# Tuning a nanobody against a YlxR family protein

A glutamate projects from a helix of a bacterial YlxR family protein, surrounded by the CDR2 loop of a designed nanobody. Every structure and change in binding described here comes from computation, and none has been measured.

Target sequence: MKGHIPERTCVGCRRKAPKGQFVRVARAPGGGVSIDPTGRSPGRGAYVCPREGCVRQARKRRALSRALRVEVDEGFYDELLRYVLRLRGPQD

Starting nanobody: QVQLQESGGGLVQAGGSLRLSCAVSGISSSDYFMYWYRQAPGKQRELVAIIGLFGYTNYADSAKGRFTISRDNTKNTVYLQMDNLKPEDTAVYYCNAQSRSGEYWGQGTQVTVSS

Predicted starting complex, target first:
């Protein structure tokens, strides 16, 4: 087996995979929700596949709010969707 | 090489306002998320505000309603407008840029709010 990489679960589709396959969303201590492109931001994290469908499913199920224990507004999901689409390019 | 330079800190009376700036060079304004953090003596560094690539903003509970983060992409500069300042806001304020290529910090600017 090659190297140890912790696994995480997508909050949208529930797929398990090495954490590097996901976009990390972080809630900083004291509040504030952000996309965490380095994977090293402090605070509680949640993970979503870099796919439009997983972001939309997470929005529909309010999965980020549950995972981060804070209300995650529509503006954040719009930012996350645009970010994921940029990573994968148009029409994946 | 990416550089972040904070400015705008200083001494202000409670109830007053300050505007912090973070001038960014070496990376395009379209390629980084910007964060403002602060650290008071004896305390852990804490997040204050976030601005994303596409206009999203978010604030720590202590900053909501009083602080506003914004960016001017033509100047590659991010701002933190701080209104109704309180002694509890006294800290060193740092800007932090995060991108897929790396994480970058400024040197910090002191904000002191007297009662």

Residues are numbered sequentially along each chain, without an antibody numbering scheme. The glutamate is the target's Glu79, on a helix that also carries Phe76, Tyr83 and Arg86. Alongside lie a strand, Gly31 to Ile35, and a loop containing Pro37. Each trial mutates the nanobody and compares it with the reference, the best design so far.

## Between the target's strand and helix

F33R, in CDR1, sends computed binding sharply down. Phe33 packs against the target's Ile35, Pro37 and Tyr83, while arginine reaches only Pro37. The nanobody's Leu53 and Phe54 also lose contacts with the helix. A charged side chain probably suits this largely nonpolar patch poorly.

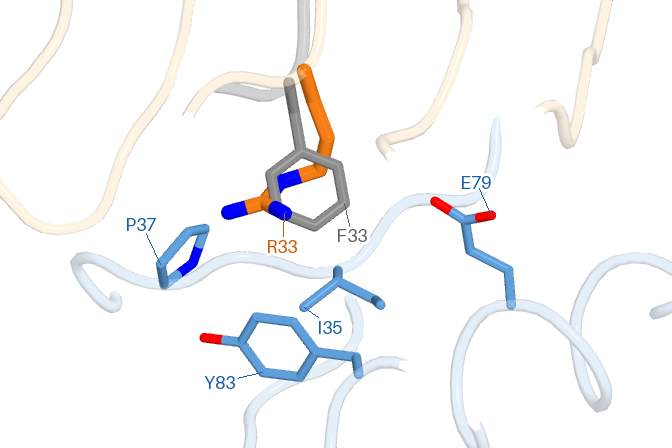
F33R near Ile35, Pro37 and Tyr83, with the old side chain gray, the new one orange and target residues blue. Throughout, dashed lines are the polar contacts of just the one model drawn; the text goes by what most predictions agree on, which may be fewer bonds.

With G52L, in CDR2, computed binding goes up. Glycine only grazes the target's Glu79, whereas leucine packs against Ile35, Phe76 and Glu79, apparently filling space between strand and helix. The nanobody's Tyr56 also gains contacts with the target's Asp73 and Glu79. This design becomes the reference.

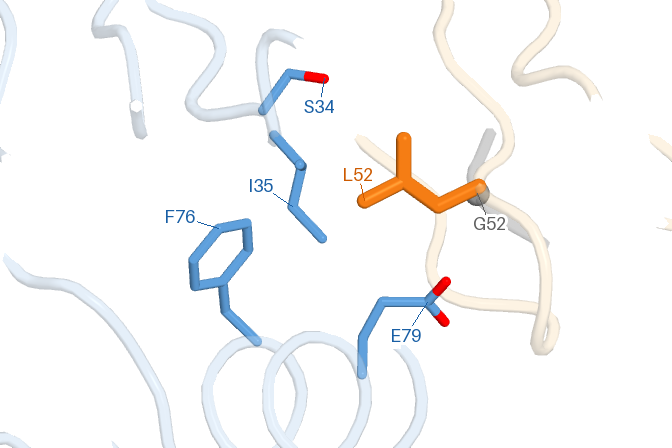
G52L with the target's Ile35, Phe76 and Glu79.

## CDR2 along the helix

L53Q brings a large drop in computed binding. Like leucine, glutamine packs on the target's Tyr83 and hydrogen-bonds through its backbone to Glu79, so the contacts do not explain the drop. A polar amide may be a poor replacement for hydrocarbon beside that ring.

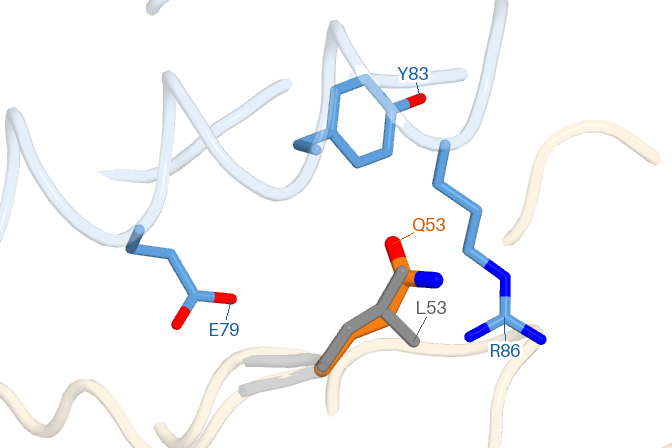
L53Q beside the target's Glu79 and Tyr83.

L53Y leaves computed binding about level. Tyrosine keeps both of leucine's contacts, though the nanobody's Phe33 loses touch with the target's Tyr83. A ring seems to be an adequate nonpolar substitute, but the reference keeps Leu53.

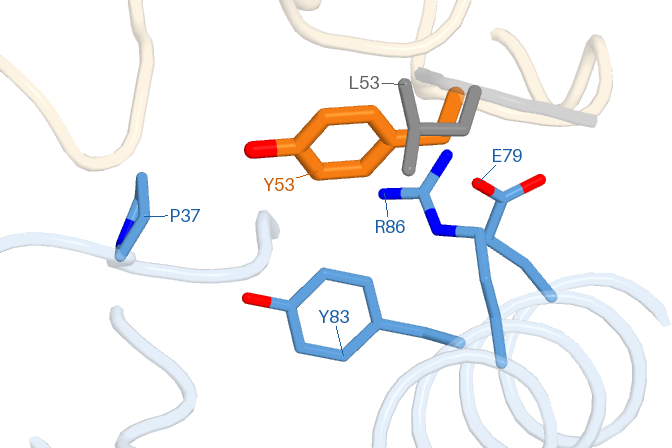
L53Y with the target's Glu79, Tyr83 and Arg86.

Computed binding falls steeply with Y56K. Tyr56 lies across the target's Asp73, Gly75, Phe76 and Glu79 and hydrogen-bonds to both acids. Lysine might seem a natural partner for them, but the variant cannot be placed reliably on the target, so its contacts are unknown.

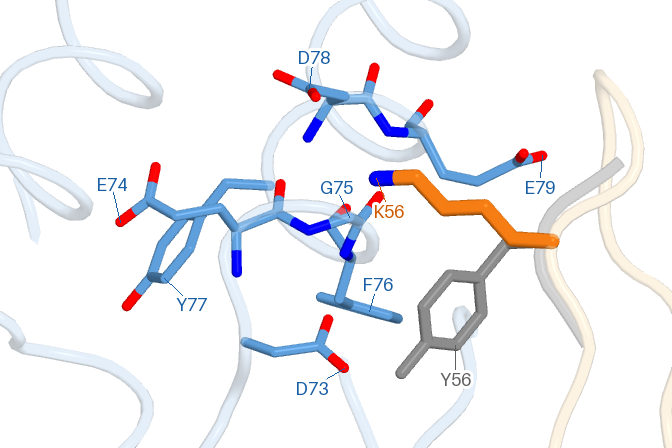
Y56K laid onto the earlier design's pose, near the target's Asp73, Phe76 and Glu79.

## The edges of the site

Q98E, in CDR3, takes computed binding down. Gln98 rests on the target's Pro37. Glutamate keeps that contact and adds packing and a hydrogen bond with Thr38, but it brings a negative charge close to the target's Asp36. Repulsion probably outweighs the new contacts.

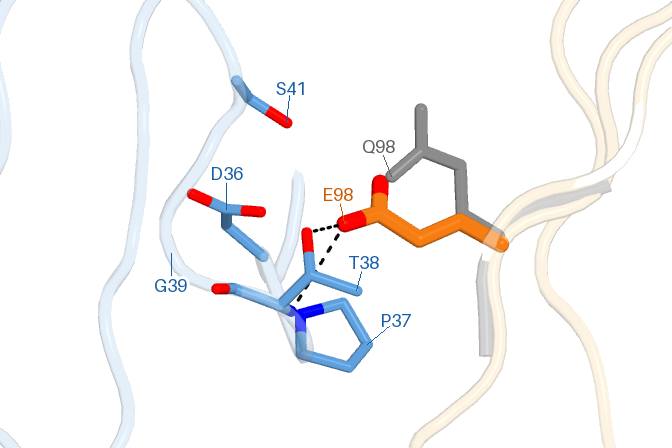
Q98E by the target's Asp36, Pro37 and Thr38.

S30N, in CDR1, makes little difference to computed binding. Both serine and asparagine hydrogen-bond to the target's Arg86 through their backbone, which may be why the side chain matters little. Ser30 stays.

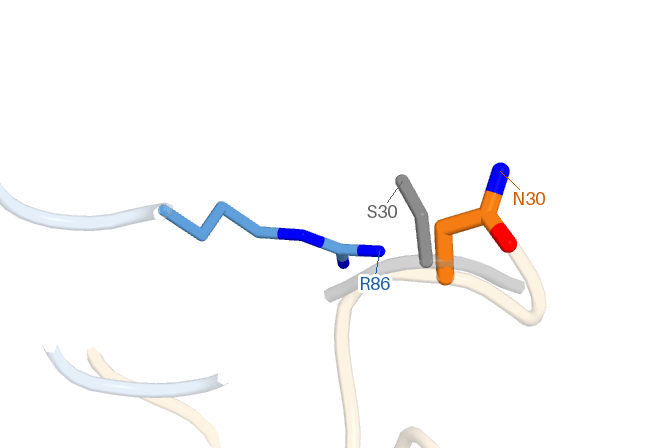
S30N near the target's Arg86.

## The start of the helix

Y56G makes computed binding plunge. The backbone hydrogen bond to the target's Glu79 survives, but all the ring's packing disappears, along with the hydrogen bond to Asp73. A new contact between the nanobody's Asn58 and the target's Val33 evidently does not compensate.

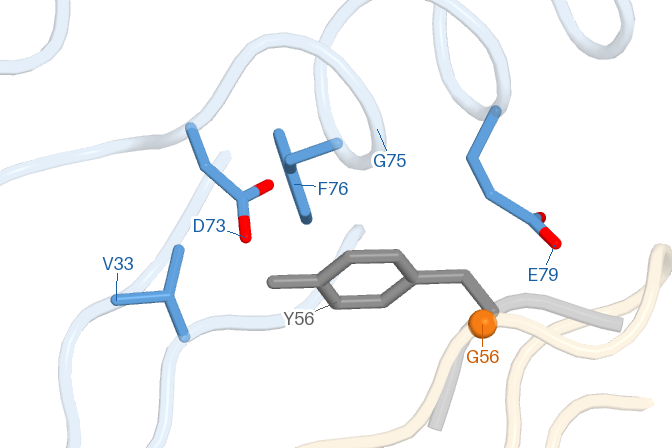
Y56G with the target's Asp73, Gly75, Phe76 and Glu79.

Under Y56F, computed binding holds roughly steady. Removing the hydroxyl costs the hydrogen bond to the target's Asp73, while the packing remains. Read alongside lysine and glycine, this suggests that the aromatic ring is what counts. The reference retains Tyr56.

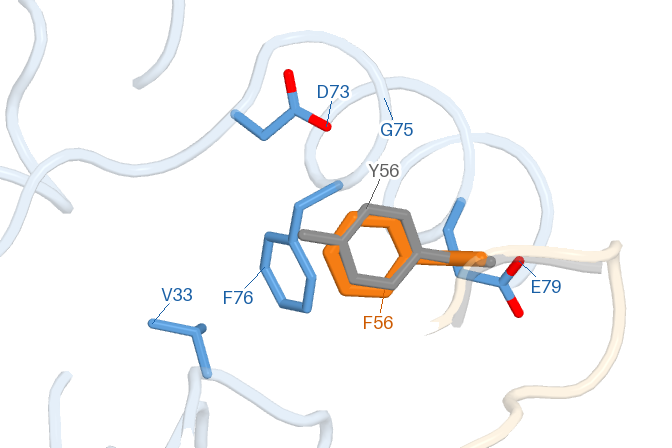
Y56F against the target's Asp73, Gly75, Phe76 and Glu79.

## Around the target's Pro37 and Tyr83

Computed binding goes down with F33A. Alanine is too short to keep phenylalanine's contacts with the target's Ile35, Pro37 and Tyr83. The loss is smaller than with arginine, so leaving this space empty may cost less than putting a charge in it.

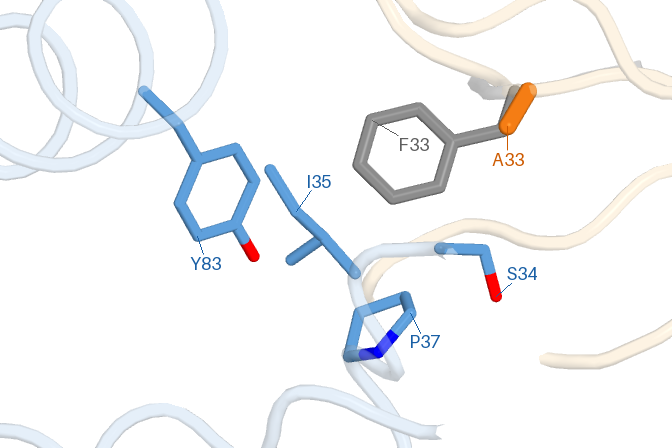
F33A facing the target's Ile35, Pro37 and Tyr83.

S99A, in CDR3, has no clear effect on computed binding. Serine and alanine both merely brush the target's Pro37 and Thr38, so the hydroxyl appears to contribute little. The mutation is not kept.

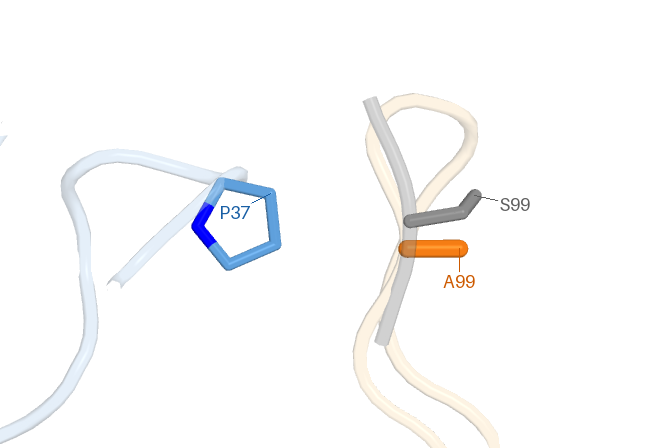
S99A near the target's Pro37.

F54E, in CDR2, drives computed binding far down. Phe54 packs along the target's Glu79, Arg82, Tyr83 and Arg86, whereas the glutamate variant has no dependable modelled position. Despite the nearby arginines, trading a broad nonpolar face for an acid next to Glu79 is probably costly.

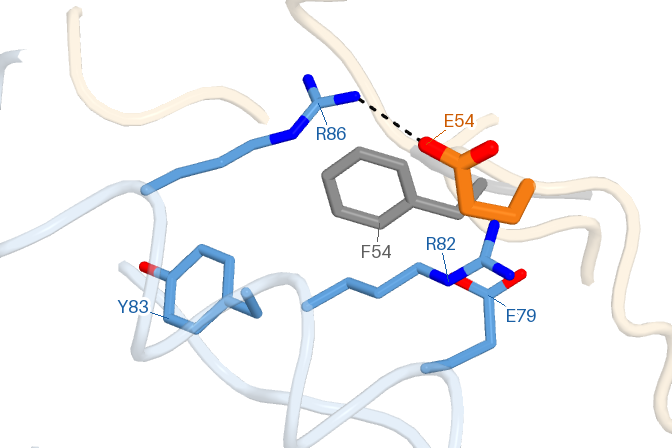
F54E with the target's Glu79, Arg82, Tyr83 and Arg86.

F33Y lowers computed binding by a wide margin. Tyrosine still packs on the target's Ile35 and Pro37 and gains a hydrogen bond to the Ile35 backbone, but no longer touches Tyr83. That loss alone is unlikely to explain the drop, since alanine loses more contacts at less cost. Fitting the hydroxyl in may shift the ring unfavorably.

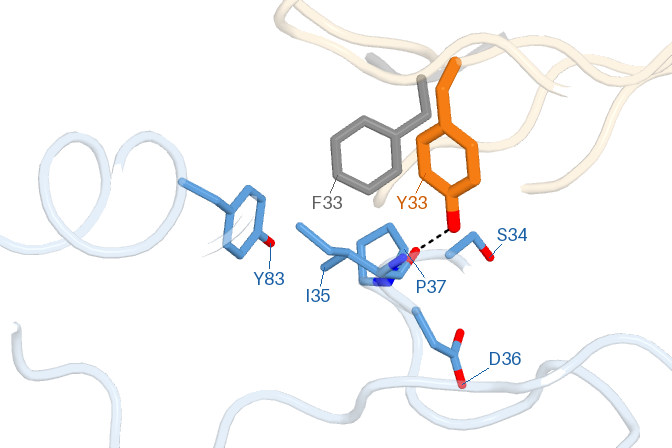
F33Y among the target's Ile35, Pro37 and Tyr83.

## Along the strand and back to CDR1

N58H, in CDR2, moves computed binding up. Asparagine and histidine both pack on the target's Gly32, and the nanobody's Tyr56 actually loses its contacts with Asp73, so the contacts offer no clear reason. A flat ring may cover the exposed glycine backbone better. The reference now includes His58.

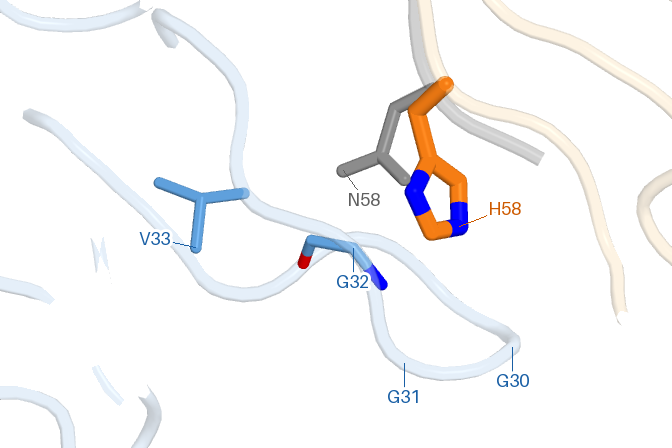
N58H over the target's Gly32 and Val33.

With F33W, computed binding declines. Tryptophan touches the target's Ile35, Pro37 and Tyr83, just as phenylalanine does. Elsewhere, the nanobody's Tyr56 regains packing on Asp73 and its Gln98 leaves Pro37. These changes do not settle the cause, though the larger ring may fit less comfortably.

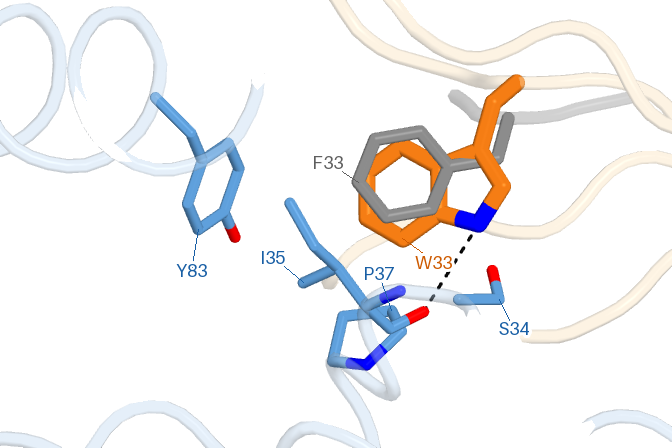
F33W against the target's Ile35, Pro37 and Tyr83.

Computed binding rises with S29A, in CDR1. Neither residue touches the target consistently, so the effect is probably indirect, perhaps through the shape of the loop. The nanobody's Tyr35, Leu47 and Ile50 pick up contacts with the target's Ile35, Ala28 and Gly32, respectively, while its Ser30 and Gln98 let go of Arg86 and Pro37. The mutation is kept.

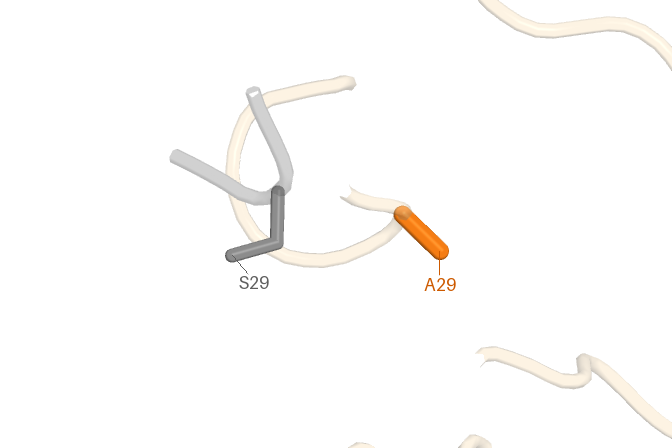
S29A, with no target residue close enough to be drawn.

## What this target wants

The best design overall carries S29A/G52L/N58H. Its computed binding is far above that of the starting nanobody, and its interface is predicted with confidence.

Final nanobody: QVQLQESGGGLVQAGGSLRLSCAVSGISASDYFMYWYRQAPGKQRELVAIILLFGYTHYADSAKGRFTISRDNTKNTVYLQMDNLKPEDTAVYYCNAQSRSGEYWGQGTQVTVSS

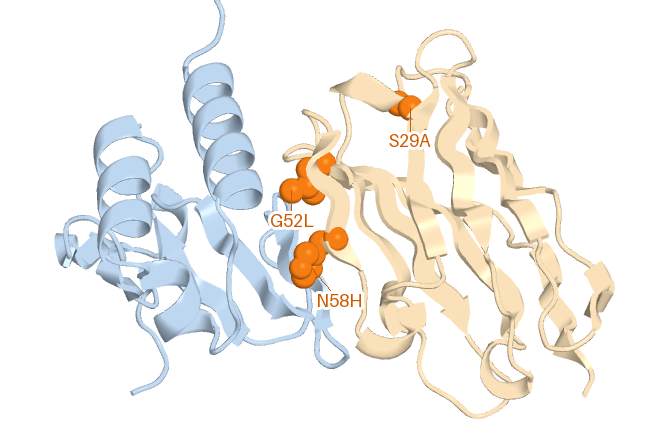
The whole final complex, with the target pale blue, the nanobody pale orange and the changed side chains as orange spheres.

The predictions favor a nonpolar core in the nanobody: Phe33 against the target's Ile35, Pro37 and Tyr83, Leu52 between strand and helix, and Phe54 along the helix. Position 53 accepts leucine or tyrosine, and position 56 favors an aromatic ring, with or without a hydroxyl. Histidine at 58 and alanine at 29 are also preferred, for less certain reasons.

Polar contacts surround that core in the final model. The CDR2 backbone hydrogen-bonds to the target's Glu79, and the nanobody's Tyr35, His58, Tyr59 and Asp61 bond to the target's stretch from Gly30 to Ile35. Its Asp31 and Glu103 form salt bridges with the target's Arg86 and Arg40, though neither pair was tested by mutation.

The predictions argue against replacing the nanobody's rings at 33, 54 and 56 with the charged residues tried, even where opposite charges lie nearby. They also disfavor glutamine at 53, glycine at 56 and an acid at 98, next to the target's Asp36. Position 33 appears especially selective: smaller, larger and more polar replacements all fall short of phenylalanine.